User: A phenylalanine sits on a helix of my target, in a site rich in leucines and alanines. The target is a nucleocapsid protein from unclassified Ackermannviridae, possibly just one domain of it.

Target sequence: MVSIEKVQRGIAAYMEQEIIARLPEGSLGKAAAKGAKFVFLARSKQALDTLVQNPVAKAFGLADTGELDVDIACDAAKEAIGDSGLTVTLPVLGSLTFYPSDVDTLKHMIVSA

Starting minibinder: MSADELLPALLRAARELLEKEEDPESSEEEIERARRKTKRLFGLFLIQNIVDGTEEAAERARQ

Folding the sequences together gives this model.
């Protein structure tokens, strides 16, 4: 089980190092890295508060203490990605493709945060 | 689909899973399908939340 603060620090580092840093050179990286933590906090806070109140939250690895089982969460992410990868396309970021190995990178960054 | 759009779908799938697990007439196959559907939606919600958050941060940095 990992605190939500540690999860948020790991995800912010992942956003900075694995997504933003790989974009073409420009002014985006520094400002975007600074904002990633705040943006994730704002977006995830309401969703997590809603999920914690739901009886199935423990099946997602989210305890009523607000801690997260990172193994369960990463397994769910790998399930959604699939072996062939998951591609999402975004207006600013462009097309991003995630493979199961990217989830392992994220997990490492969460544990090390 | 955005993470904000995925959350209602996830909550609905989770409710359906709980209802099937408590229903003595539900088969194990039906419960497993509901469990896999809920797991896939949760995984997709997590990924989409990360990419939507990164997109918003990148958009703000462009201003």
């Amino acid at each position: 089980m990992v605190s939500i603060e540690k999860v948020q620090r790991g995800i912010a580092a992942y956003m900075e190092q694995e997504i933003i840093a790989r974009l073409p050179e420009g002014s985006l990286g520094k400002a975007a890295a600074k904002g990633a933590k705040f943006v994730f906090l704002a977006r995830s806070k309401q969703a997590l508060d809603t999920l914690v109140q739901n009886p199935v939250a423990k099946a997602f690895g989210l305890a009523d203490t607000g801690e997260l089982d990172v193994d369960i969460a990463c397994d769910a992410a790998k399930e959604a990605i699939g072996d062939s990868g998951l591609t999402v396309t975004l207006p600013v970021l462009g097309s991003l493709t995630f493979y199961p190995s990217d989830v392992d990178t994220l997990k490492h960054m969460i544990v090390s945060a | 689909m955005s993470a904000d759009e995925l959350l209602p779908a996830l909550l609905r799938a989770a409710r359906e899973l709980l209802e099937k697990e408590e229903d003595p007439e539900s088969s194990e196959e039906e419960i497993e399908r509901a469990r896999r559907k809920t797991k896939r939606l949760f995984g997709l919600f997590l990924i989409q939340n990360i990419v939507d958050g990164t997109e918003e941060a990148a958009e703000r940095a462009r201003q």

How do they fit together?

Expert: That phenylalanine is target F60. The binder's first helix lies against it and target L51, N54 and V56. The second runs from target D75 and E79, across a hydrophobic surface, to the loop spanning L90 to L93. All structures here are computed, as is every verdict on whether binding rises, falls or holds; nothing is measured. Each variant is compared with the reference, the best design so far, beginning with your sequence.

User: What do E56R and A57V do in the second helix?

Expert: They are expected to reduce affinity sharply. Binder E56 touches target V39 and forms a salt bridge with R43, while binder A57 rests on target A32 and A36. Reversing the charge could cause repulsion, and valine could crowd its neighbours, but the variant has no reliable pose to check.

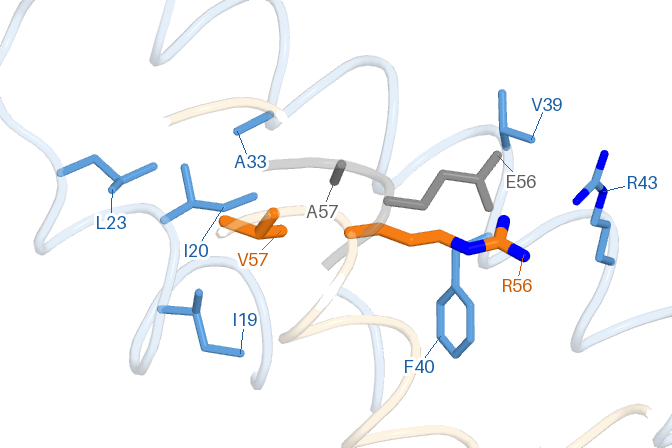
A57V and E56R near target I19, V39 and R43, with old side chains gray, new ones orange and target residues blue. Each close-up shows one of several predicted models, with close polar atoms joined by dashes; the text goes by what most predictions agree on, which may be fewer bonds.

User: And E55V alone?

Expert: Predicted binding is much weaker. Binder E55 lies along target L90 to L93 and hydrogen-bonds to the backbone of V92 and L93. Valine's side chain cannot make those bonds, which may matter in this design, though its placement is uncertain.

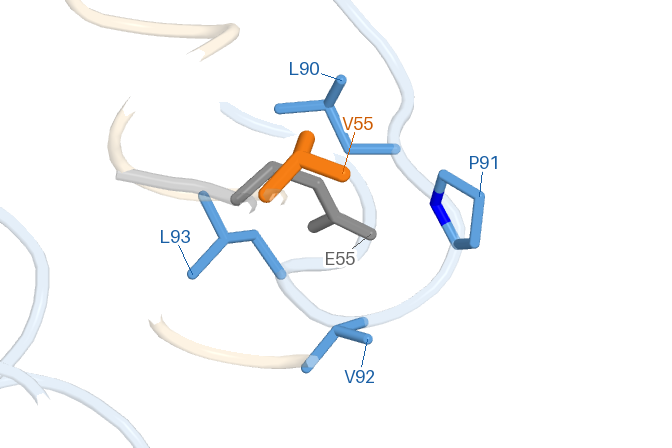
E55V laid onto the earlier pose, beside target L90 to L93.

User: What about E55D with I50V?

Expert: The pair comes out behind in the prediction, with no dependable pose. Each mutation removes a carbon, so binder position 50 may fall short of target I11 and M15, and position 55 short of the loop backbone. Either could be responsible.

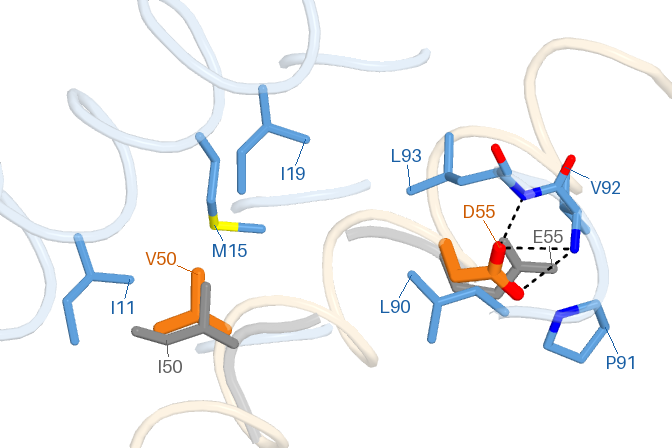
E55D and I50V with target I11, M15 and L90 to L93.

User: How does L11Q, K39Y, E56R and R60L fare as a set?

Expert: It falls far behind in the prediction, and its position on the target is unresolved. It replaces binder L11, which meets target N54, and binder R60, which only grazes target V39. It also removes the charges that pair binder K39 with target D75 and binder E56 with target R43, a plausible cost.

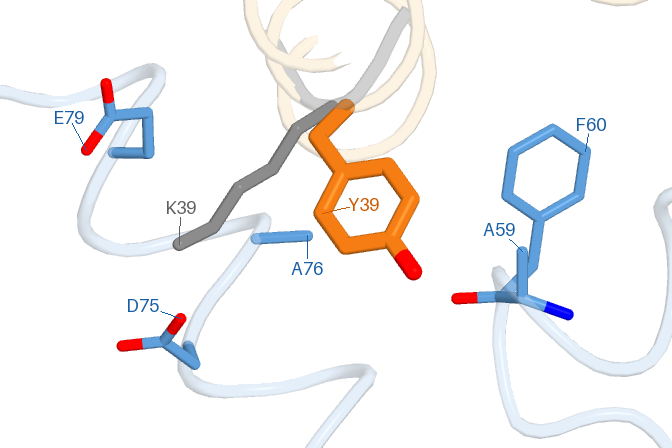
K39Y laid onto the earlier pose, near target D75, A76 and E79.

User: What happens with A3D and G53W?

Expert: A large drop in affinity is expected. Binder A3 just brushes target R43, and binder G53 lies close to target M15, V39 and R43. Tryptophan may not fit where glycine does, but without a trustworthy pose or a separate test, that remains an inference.

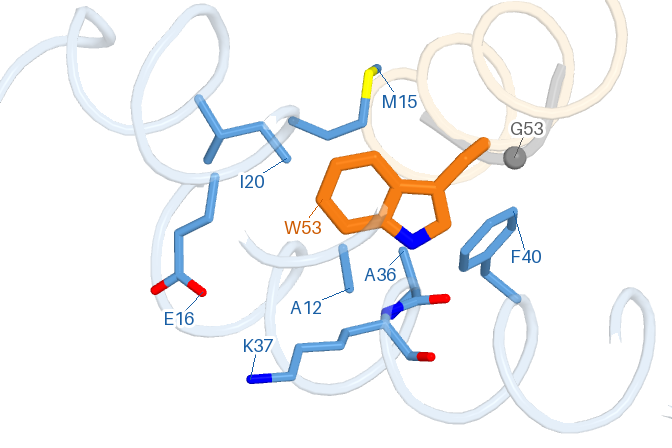
G53W among target M15, A36 and F40.

User: And L18W, G43M, E55W and R60F together?

Expert: Predicted binding is far weaker, and no clear pose emerges. Binder L18 sits on target P55 and V56, G43 skims target A76, A77 and A80, E55 bonds to the target loop, and R60 is peripheral. So much added bulk could keep the helices from seating.

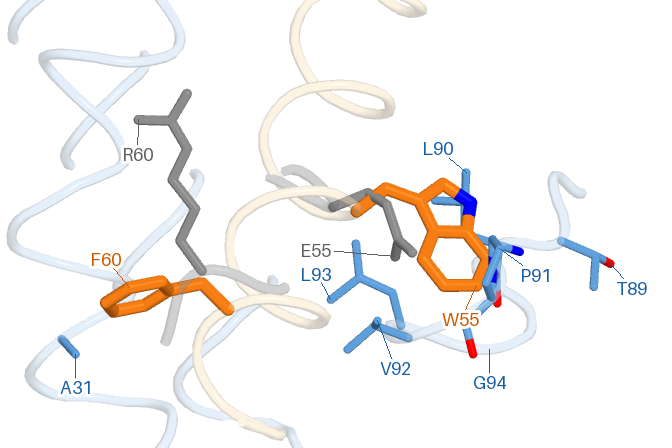
E55W and R60F laid onto the earlier pose, with target A31 and L90 to L93.

User: What does F42Y do, in the second helix?

Expert: It is expected to enhance affinity, and this variant becomes the reference. Tyrosine keeps the phenylalanine's contacts with target F60, A73 and A76, while binder R40 stops packing against target E79. The ring still suits this hydrophobic patch, but the contacts do not explain why adding a hydroxyl helps.

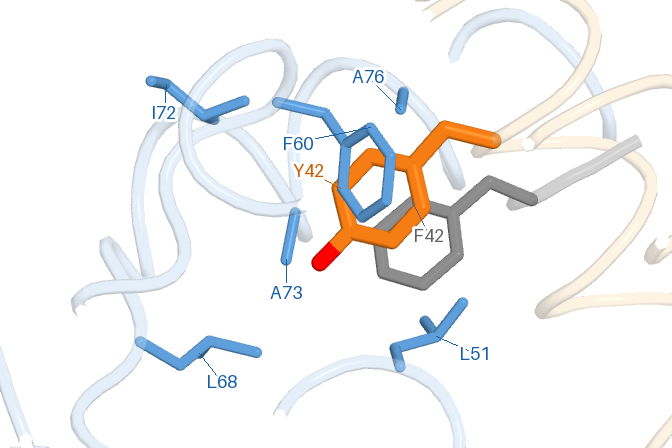
F42Y beside target F60, A73 and A76.

User: What about L10F, K39N, F45K and N49S?

Expert: This variant comes out far behind in the prediction and cannot be placed with confidence. In the reference, binder L10 touches target F60, K39 lies along target D75, A76 and E79, F45 covers target A47 and L51, and N49 contributes little contact. Putting lysine against a nonpolar patch and removing one beside acids are both plausible costs.

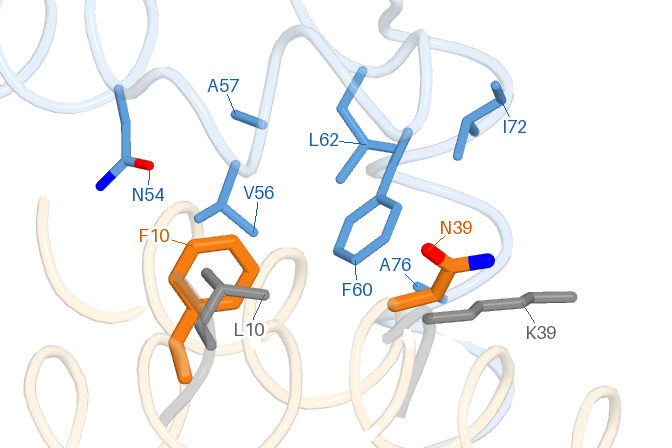
K39N and L10F near target F60, L62 and A76.

User: And E21R with T54I, one in each helix?

Expert: Predicted binding weakens greatly. Neither original residue has a steady contact in the reference. Binder I54 now reaches target I19, L90 and L93, and R21 grazes target A59. Binder L17 gains target F60, but L10 and Y42 lose it, and I47 loses target A77. Shifted packing may outweigh the new contacts, though neither mutation can be singled out.

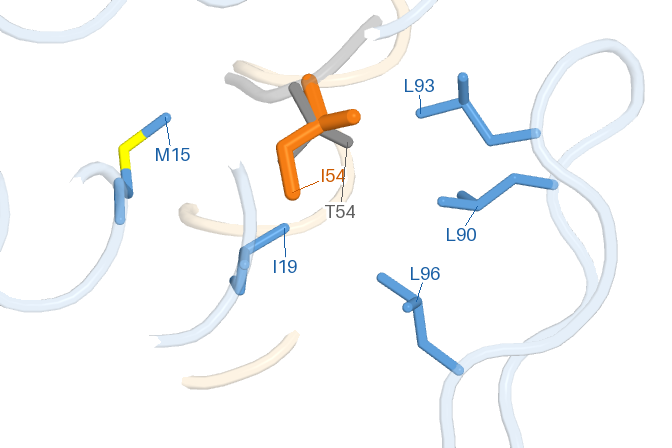
T54I near target I19, L90 and L93, with the old binder laid onto the new pose.

User: How about L18H, Y42S, F45H and I47L?

Expert: They are expected to reduce affinity substantially, and the pose is uncertain. Binder L18, Y42 and F45 cover nonpolar target residues, including V56, F60 and L51, where histidine or serine probably fits poorly. Leucine also changes the shape that binder I47 presents to target A77, I81 and L86.

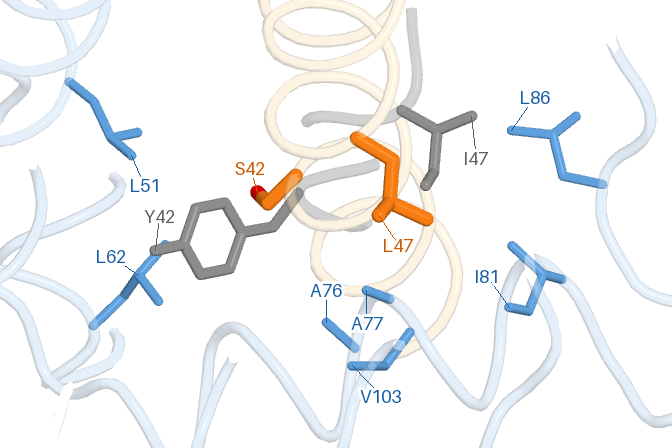
I47L and Y42S with target L51, A76, A77, I81 and L86.

User: What do L11F and R15Q do in the first helix?

Expert: Predicted binding is weaker. Binder F11 keeps leucine's contact with target N54 and adds L51 and F60, while binder Q15 settles against target V56, which arginine hardly reaches. Contacts increase, so they do not account for the decline.

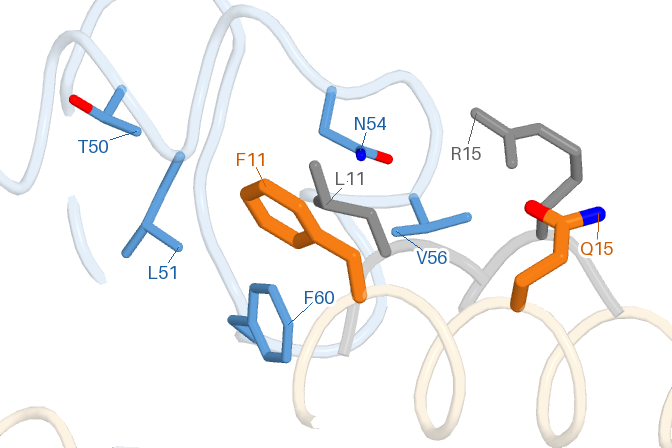
L11F and R15Q beside target L51, N54, V56 and F60.

User: What about L10F, N49M, T54I and Q63N?

Expert: The variant comes out ahead in the prediction and becomes the reference, carrying these mutations alongside F42Y. Binder F10 extends from target F60 to L51, A57 and L62. Binder M49 lies against target F40, S44 and L48, where asparagine offers almost nothing, and I54 meets target M15, I19 and L93. Position 63 stays free of steady contacts. Fuller hydrophobic coverage probably helps, but the credit belongs to the group: L10F and T54I each also appear in a poorer variant.

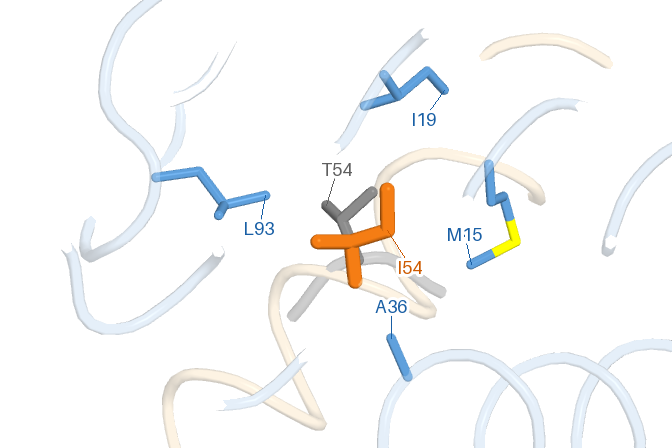
T54I near target M15, I19 and L93, with the old binder laid onto the new pose.

User: And G53N with R60L?

Expert: These are expected to reduce affinity. Binder N53 presses against target M15 and F40, where glycine makes only glancing contact, and L60 loses arginine's hold on target V39. Binder I54 leaves target M15, V51 leaves target L90, and binder D4 loses its salt bridge to target R43. As with tryptophan, a side chain at 53 may displace its neighbours, although neither is tested alone.

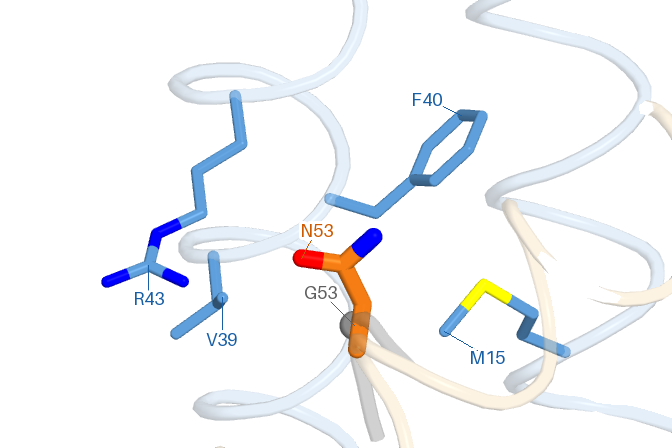
G53N among target M15, V39, F40 and R43.

User: What happens with Y42Q?

Expert: Predicted binding weakens. Binder Y42 spans target L51, F60, L62, A73 and A76. Glutamine keeps F60 and A76 and adds a hydrogen bond to the F60 backbone, but gives up the rest. Binder F10 also loses target L51 and A57. The new bond apparently cannot replace an aromatic ring in this hydrophobic pocket.

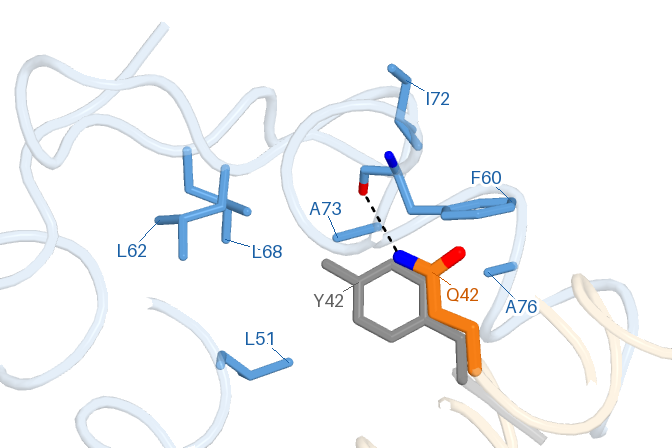
Y42Q with target L51, F60, L62, A73 and A76.

User: And E55Y?

Expert: Predicted binding is about the same, so the reference stays. Binder Y55 lies against target L90 and P91 but loses glutamate's contact with V92 and its bonds to the loop backbone. Nearby contacts reshuffle, with binder I50 gaining target M15 as I54 loses it. Those hydrogen bonds seem dispensable in this design.

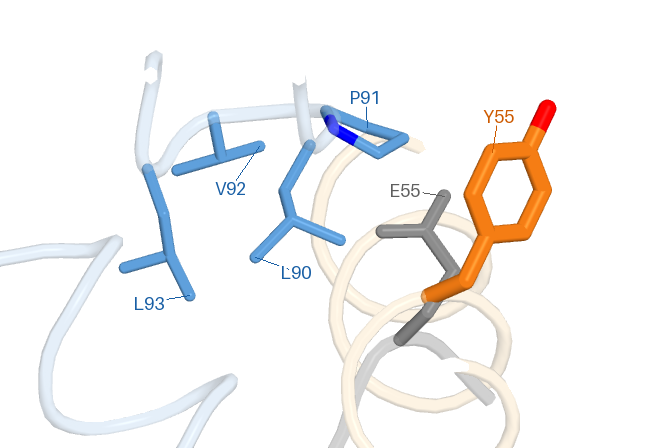
E55Y beside target L90 to L93.

User: How do G43I and V51T fare?

Expert: They come out behind in the prediction. Binder I43 reaches target A77, A80, I81 and L86, where glycine only skims the surface. Binder T51 keeps target L90 but trades F98 for L93, and distant F10 loses target L51 and A57. Extra bulk may shift the binder, or threonine's hydroxyl may suit its nonpolar surroundings poorly.

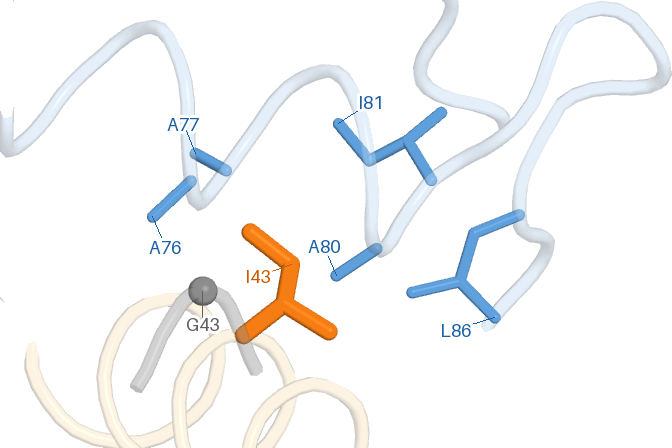
G43I against target A77, A80, I81 and L86.

User: What about R15Q with E55S?

Expert: Predicted binding is stronger, and both mutations are carried forward. Binder Q15 keeps arginine's contact with target V56, while S55 touches only target P91, without the backbone bonds. Binder A14 and L18 gain target F60 as F10 leaves it, and I54 gains target L90. A small polar residue by the loop may let the helices resettle, but the two mutations are not separated here.

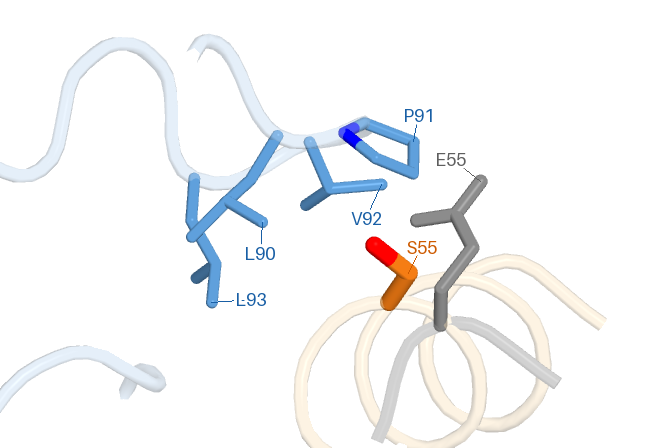
E55S beside target L90 to L93.

User: Which design is best overall?

Expert: That last variant, with L10F, R15Q, F42Y, N49M, T54I, E55S and Q63N. It has a confidently modelled interface, and its predicted binding is far stronger than the starting design's.

Final sequence: MSADELLPAFLRAAQELLEKEEDPESSEEEIERARRKTKRLYGLFLIQMIVDGISEAAERARN

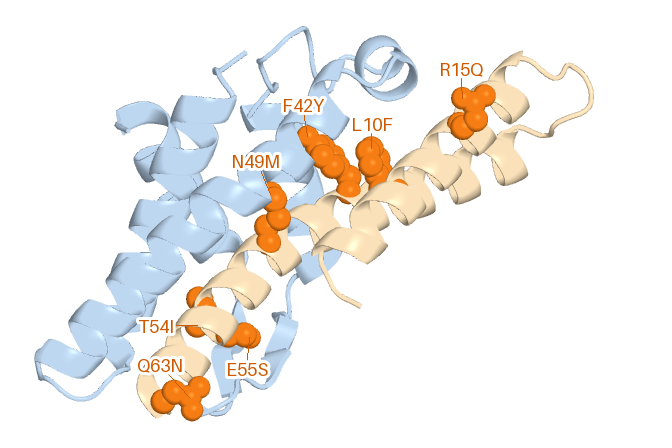
The final complex, target pale blue and binder pale orange, with side chains that differ from the start as orange spheres.

User: So what does this target want from a binder?

Expert: The predictions favor broad hydrophobic coverage with charges at the edge. The clearest preference is an aromatic ring at binder position 42, facing target L51, L62, A73 and A76: tyrosine leads both phenylalanine and glutamine. Binder A14, L17 and L18 surround target F60, while L7 and F10 cover target L51. Along the second helix, nonpolar F45, I47, I50 and V51 meet target A47, I81, I11 and F98, respectively. Binder M49 and I54 extend that surface, though their support comes only as part of a group with F10. Binder K39 and R36 pair with target D75 and E79.

Position 55 seems to depend on context. Valine fares badly in the starting design, yet later tyrosine is tolerated and serine belongs to the best variant.

On evidence from combined mutations, the predictions also favor keeping glycine at binder positions 43 and 53, and avoiding arginine at 56 and polar replacements along the hydrophobic face. Added contacts alone are a poor guide, especially when packing elsewhere is lost.